Designing a minibinder for a charged face of chorismate pyruvate-lyase

How does a small protein grip a surface that offers a little nonpolar area among many charges of both signs? That was the problem posed by this site on chorismate pyruvate-lyase from Planctomycetota, approached here with a helical minibinder of 93 residues. Nothing was measured at the bench, and every structure and outcome described is a computational prediction.

The target sequence was: MPGRSQLSAEVGESHRPEMLKLAGVFYSDPAPLGELTAVSAADMPPHYQALLAHDDHMTVTLEAFHESLVKVVVVQEQSAPDSYVRKSLLTRHSDGTPVQLGIMRIDLTGLPDLVRQQIETHAAPLGRILIRNNLLREVELLALWRIEPGDDLREQLRLQTNQPIYGRSARILVDGRPAVELLEIVQA

The starting binder was: NEEEQREKARNMLELRRFIRALQRDMNREEAHEFFRQQGFPEGTSISDFYELLRDLFLGGETPEERARRRQRGRRILERVMRRFREWQRRRNQ

Predicted starting complex, target first:
Amino acid sequence: MPGRSQLSAEVGESHRPEMLKLAGVFYSDPAPLGELTAVSAADMPPHYQALLAHDDHMTVTLEAFHESLVKVVVVQEQSAPDSYVRKSLLTRHSDGTPVQLGIMRIDLTGLPDLVRQQIETHAAPLGRILIRNNLLREVELLALWRIEPGDDLREQLRLQTNQPIYGRSARILVDGRPAVELLEIVQA
Amino acid sequence: NEEEQREKARNMLELRRFIRALQRDMNREEAHEFFRQQGFPEGTSISDFYELLRDLFLGGETPEERARRRQRGRRILERVMRRFREWQRRRNQ
Repeated sequence: MPGRSQLSAEVGESHRPEMLKLAGVFYSDPAPLGELTAVSAADMPPHYQALLAHDDHMTVTLEAFHESLVKVVVVQEQSAPDSYVRKSLLTRHSDGTPVQLGIMRIDLTGLPDLVRQQIETHAAPLGRILIRNNLLREVELLALWRIEPGDDLREQLRLQTNQPIYGRSARILVDGRPAVELLEIVQA
Repeated sequence: NEEEQREKARNMLELRRFIRALQRDMNREEAHEFFRQQGFPEGTSISDFYELLRDLFLGGETPEERARRRQRGRRILERVMRRFREWQRRRNQ
């Protein structure tokens, strides 16, 4: 399908060590997050394909899909002089439902001070901040995950069923250099 | 003011549905080229386009400014939607 990722489960699986390292910042035991299995886009329900299997920012995709603005709610964060890591939710403004749990690590080196400030003060979703500041950036989809949610993921996203949900590993290049690592888990 | 809020809702719904169509049918390179052909800056993505239109439809401090922004947003959206339908036809040939 045009506009959809051709990422194989095997290629996605090769990114598992990086995904686990990122998630490990907040989940020393992975069980509360859940069990993640690499999949292809074709192995996902169509609405999850639309949300995840693309080379663009999640904020736009979520706002388009849910027909609502989304807001950032930071759950945990860690700051260092040149890096920033957080676990956050994007909540649907229309009813407050958490529609994404995201873990991100940002290399702050080389970012303008205003951009750093906007990120660290939770001014807007990351994608919106980068776009509004005209940074040369490119999103790369690395992996698609089928997720059997653990207890924390169920609670954070207020899941109403036991059915699997889906996520992706991605990165954002700024000026051609990898600057952001992402794990983005959504419910649809 | 209530009429204005309904107009914002209509514009945002149409925009968001159009974004979904773009995301369904275009990969990154196709979107960059499509927007470049419309006169947008090099490297403009679907996300860039959405944020521009969202800002036009939802921003503005005075009623007159808001009306001008909505009018501009409508003109851009309608033009780009027309070009997208042309793009779809060429691709399906």

At the centre of the site, a target helix presented V60, T61, E63 and A64. Its flanking loops carried D55 and D56 at one end and E67, S68 and L69 at the other, while another helix supplied R128, I131 and R132. The binder met this surface mainly with helices 1 and 3. Each design was made from the best one so far, the baseline, and compared with it.

The first design, L22→M, left computed binding about the same. This position in binder helix 1 made no lasting contact with the target as either leucine or methionine.

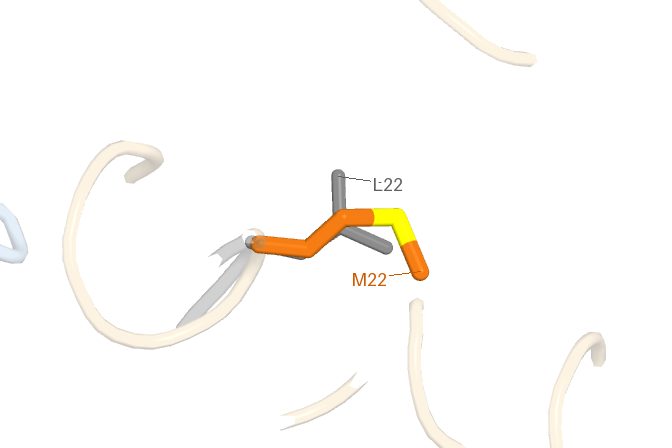
The binder's L22→M swap has no target residue near enough to draw; in close-ups, old side chains are gray, new ones orange and target residues blue. Dashes in these pictures mark polar contacts in a single prediction; a bond that most other predictions lack is treated as absent in the text.

With I19→F, also in helix 1, predicted affinity decreased. Isoleucine had rested against target A64, and with phenylalanine the binder could not be placed reliably. The ring may have been too bulky for so close an approach.

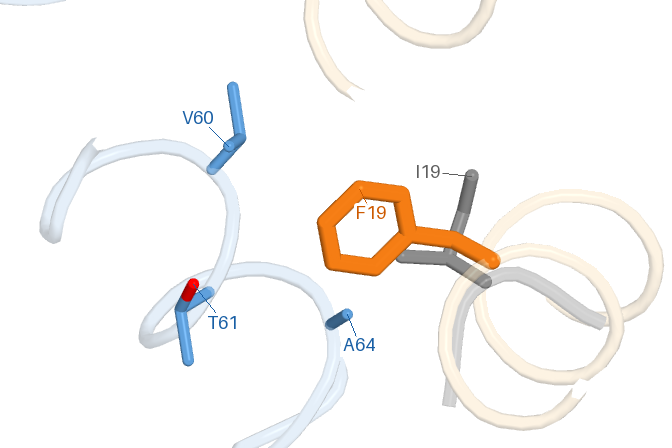
Binder I19→F is shown with target V60, T61 and A64.

R72→E, in helix 4, was predicted to strengthen binding and became the baseline. Neither side chain touched the target consistently, so the contacts did not explain the gain.

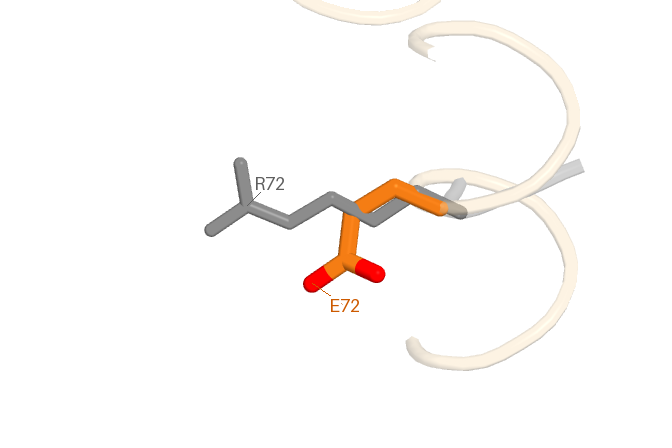
Binder R72→E is shown with no target residue in drawing range.

The combination N27→D + E51→T + R91→L made little difference to predicted affinity and was not kept. The binder's loop residue 27 lost a glancing contact with target G3, and residue 91 in helix 4 left target P2. In helix 3, T51 still met target I131 but gave up the salt bridge to R128. A new bridge from binder D55 to target R132 may have compensated.

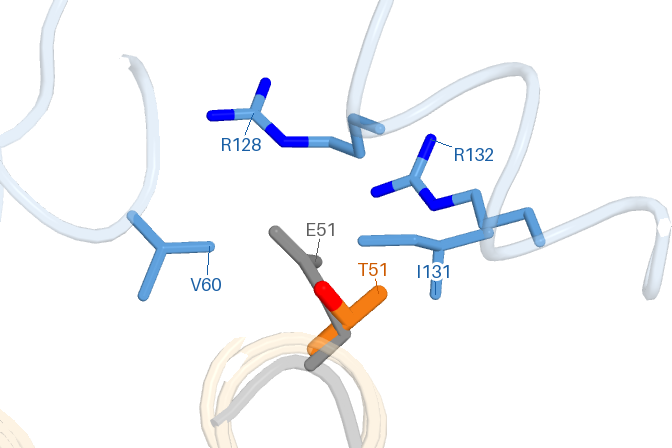
Binder E51→T appears beside target V60, R128, I131 and R132.

Computed binding went down with R20→I in helix 1. Arginine had formed a hydrogen bond to the backbone of target A64 and a salt bridge to E67. Isoleucine retained only the packing against A64, and a new hydrogen bond from binder R16 to the target's E67 backbone apparently fell short of replacing them.

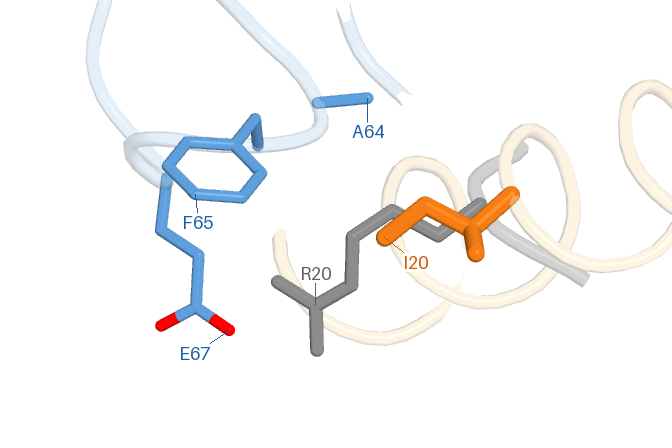
Binder R20→I is drawn with target A64, F65 and E67.

S47→K, in helix 3, sharply decreased predicted affinity. Serine had sat against target V60 and hydrogen bonded to D56 through both backbone and side chain. The lysine design had no dependable bound arrangement, suggesting that a long side chain did not fit, even with a charge complementary to the aspartate.

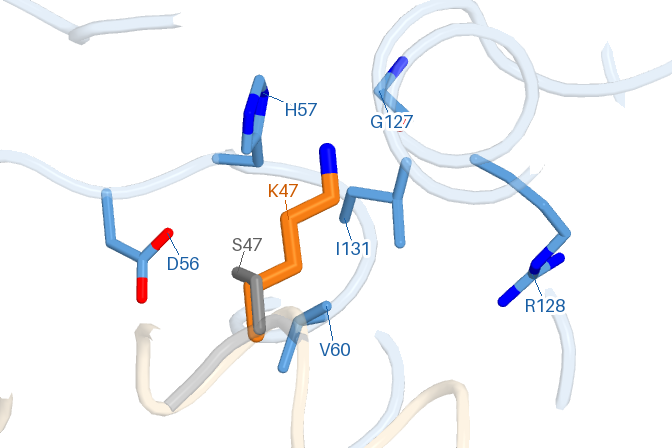
Binder S47→K is laid onto the earlier pose, among target D56, H57, V60, G127, R128 and I131.

For S47→T + E51→K + R91→I, computed binding also fell steeply, again without a reliable placement. Threonine added a methyl group near target D56, lysine put a positive charge where glutamate had paired with target R128, and isoleucine replaced the arginine touching target P2. Crowding and repulsion were plausible causes, but no single swap could be blamed.

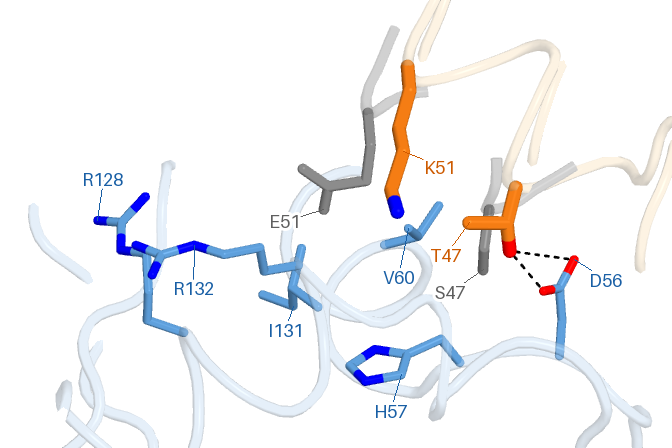
Binder S47→T + E51→K is shown with target D56, H57, V60, R128, I131 and R132.

Predicted affinity increased with Q23→R + E29→D + R54→N, and all three swaps entered the baseline. In helix 1, R23 kept glutamine's hydrogen bond to target T61, adding another to H54 and a salt bridge to D56. Residue 29 in helix 2 stayed out of steady contact.

In helix 3, R54 had paired with target E63 while lying close to the positive R128 and R132. Neutral asparagine instead hydrogen bonded to target R132, which also gained a salt bridge from binder E51. Either the added contacts or relief of repulsion could have helped.

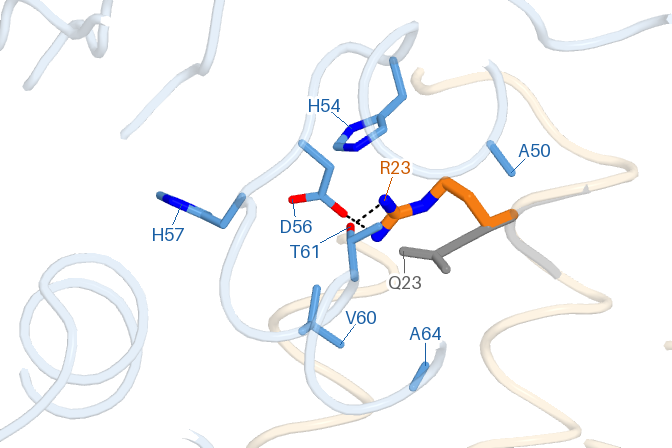
Binder Q23→R appears among target A50, H54, D56, H57, V60, T61 and A64.

Computed binding went up with L52→R in helix 3, and the swap was carried forward. Neither residue held a contact with the target, although binder D55 gained a salt bridge to target R132. The benefit was presumably indirect.

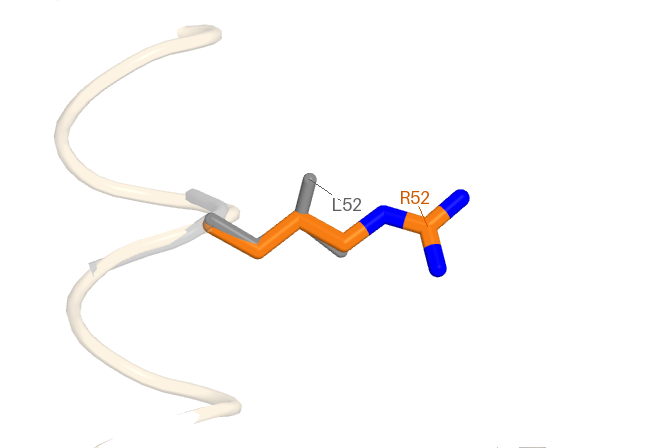
Binder L52→R is shown without target residues, none being close enough to draw.

The reversal N54→R was predicted to weaken binding greatly. Arginine recovered its bridge to target E63 but again approached the like charge of R128, and target R132 lost both its hydrogen bond to residue 54 and its bridge to binder E51. Binder R28 gained packing on target E138. The result suggested that a salt bridge can cost more than it returns when the surrounding charges are unfavorable.

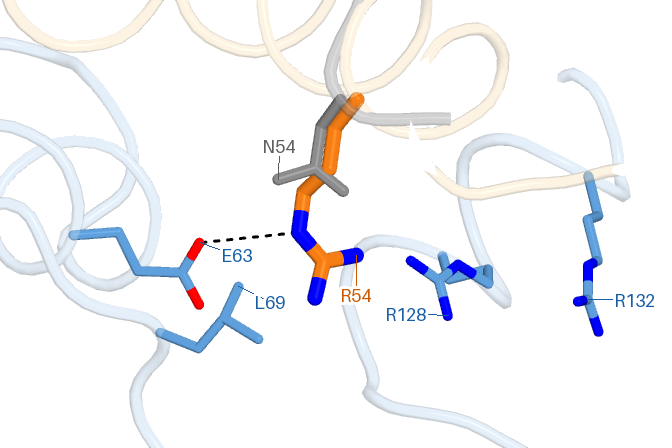
Binder N54→R is drawn with target E63, L69, R128 and R132.

R23→P brought a large decrease in predicted affinity. This position's contacts with target H54, D56 and T61 vanished. Binder D55 and L58 also lost their target partners, R132 and L69, though binder R28 gained a bridge to target D55. Proline lacks the backbone hydrogen a helix needs, so it may have distorted helix 1.

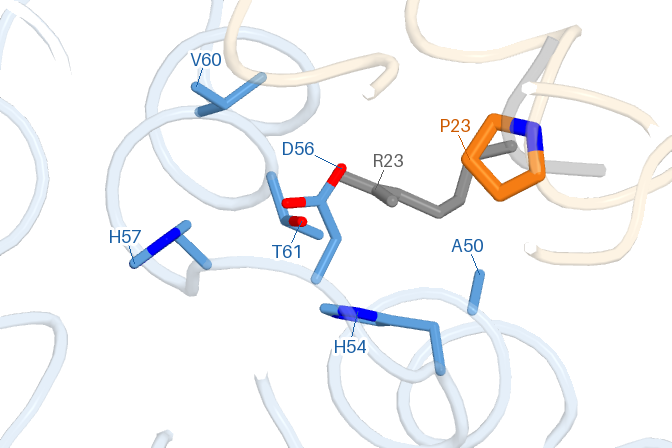
Binder R23→P is shown near target A50, H54, D56, H57, V60 and T61.

With R16→F in helix 1, computed binding went up, giving a new baseline. Phenylalanine lay against the same target residues as arginine, E63, A64, E67 and S68, while binder R23 and S47 lost packing on target H54 and H57, respectively. The contacts alone did not explain the gain, but a rigid, flat ring may have covered this patch better than a flexible chain.

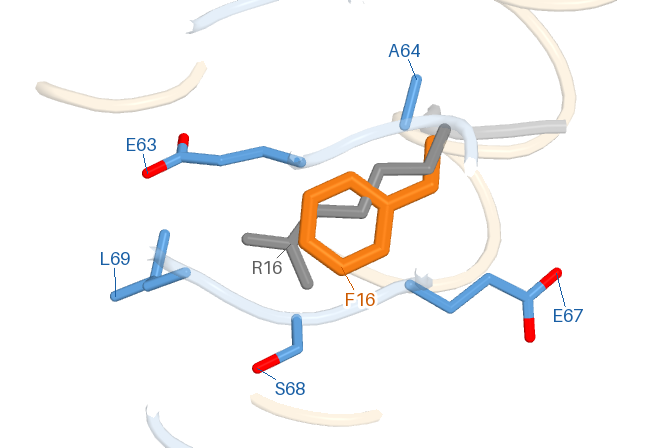
Binder R16→F appears with target E63, A64, E67, S68 and L69.

R28→D + Y50→F + N54→T decreased predicted affinity. In helix 2, R28 had bridged to target D55 and E138 and bonded to the V139 backbone. Aspartate found a hydrogen bond to the target's D55 backbone but faced the negative charges of D55 and D56. Binder F50 kept its packing on target V60 and E63 without tyrosine's hydrogen bond to E63, and T54 only grazed target R132. Other contacts shifted too, and the swaps' effects could not be separated.

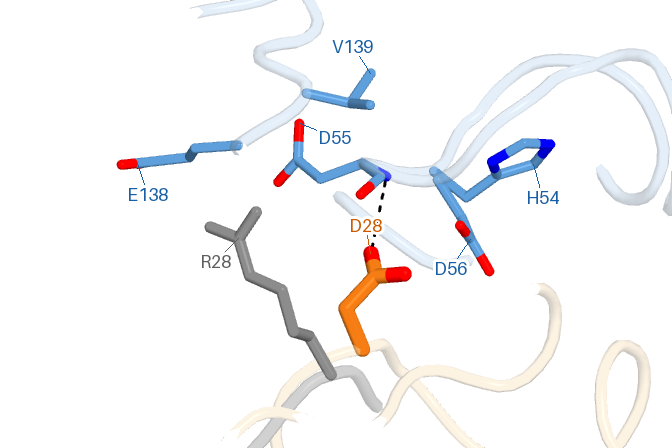
Binder R28→D is drawn with target H54, D55, D56, E138 and V139.

Computed binding dropped a long way for F16→I + R23→L + S45→E, and no trustworthy complex emerged. The swaps removed the ring at 16, took away the polar group serving target D56 and T61, and put an acid in a binder loop that had brushed target D56 and R137. Any of these could have contributed.

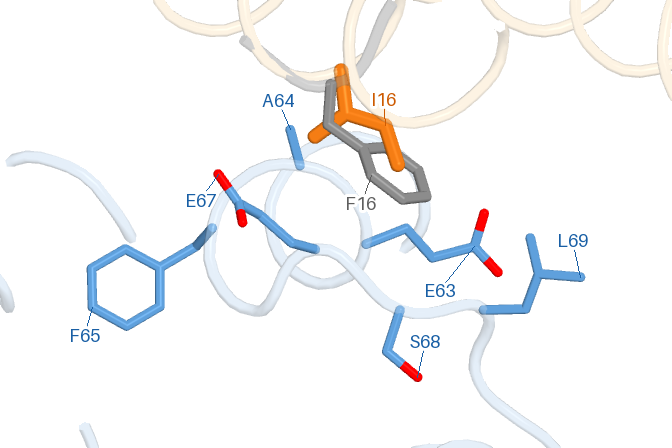
Binder F16→I is laid onto the earlier pose, beside target E63, A64, F65, E67, S68 and L69.

The reversal R23→Q left predicted affinity essentially unchanged, and the baseline kept arginine. Glutamine held the hydrogen bond to target T61 without the bridge to D56. That bridge therefore seemed dispensable, which pointed to N54 as the likelier source of the earlier three-swap gain.

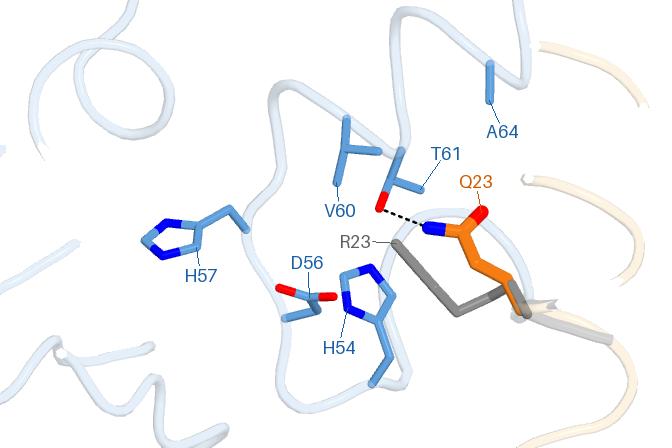
Binder R23→Q is shown with target H54, D56, H57, V60, T61 and A64.

F16→L was predicted to weaken binding severely. Leucine still touched target E63, A64 and E67 but no longer S68, and binder L58 came away from target L69. New packing by binder R17 on target E67 and N27 on target G3 apparently did not compensate. Being nonpolar seemed insufficient here, since both arginine and phenylalanine had reached farther.

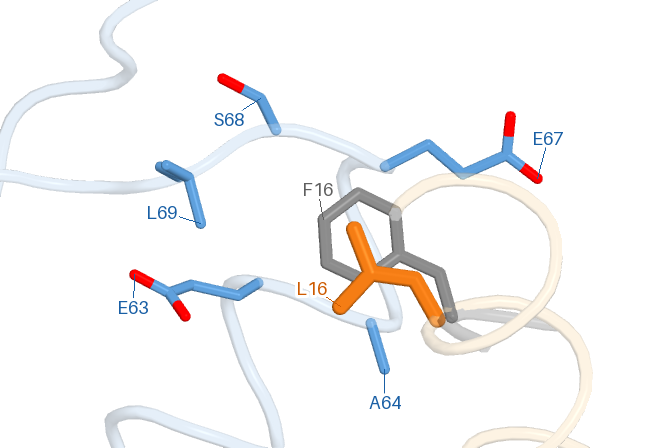
Binder F16→L appears beside target E63, A64, E67, S68 and L69.

The best design overall thus carried R16→F + Q23→R + E29→D + L52→R + R54→N + R72→E. Its computed binding was far stronger than that of the start, and its interface was predicted with confidence.

Its sequence was: NEEEQREKARNMLELFRFIRALRRDMNRDEAHEFFRQQGFPEGTSISDFYERLNDLFLGGETPEERARRRQEGRRILERVMRRFREWQRRRNQ

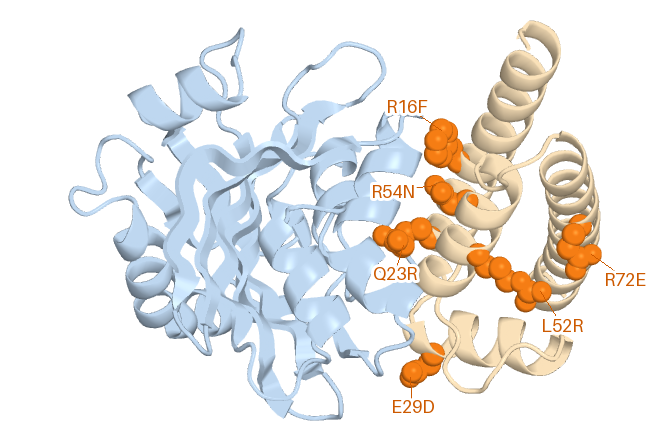
The whole final complex is shown with the target pale blue, the binder pale orange and the side chains changed from the start as orange spheres.

What, then, did this target want? In binder helix 1, the predictions favored a broad aromatic side chain at 16, isoleucine over a ring at 19, arginine at 20 for target A64 and E67, and a hydrogen bonding partner for target T61 at 23. In helix 3, they favored a small serine at 47 against target D56 and a neutral amide at 54 beside target R132. The best design also retained binder R28 facing the target's acids, Y50 on target V60 and E63, and D48, E51 and D55 facing its arginines, though none of these was tested alone. Away from the interface, binder R52 and E72 helped for unclear reasons.

The predictions argued against lysine at 47, arginine at 54, proline at 23, and shorter aliphatic chains at 16 or 20. They favored a binder that fitted closely around the target's central helix and matched each charge to its whole neighborhood.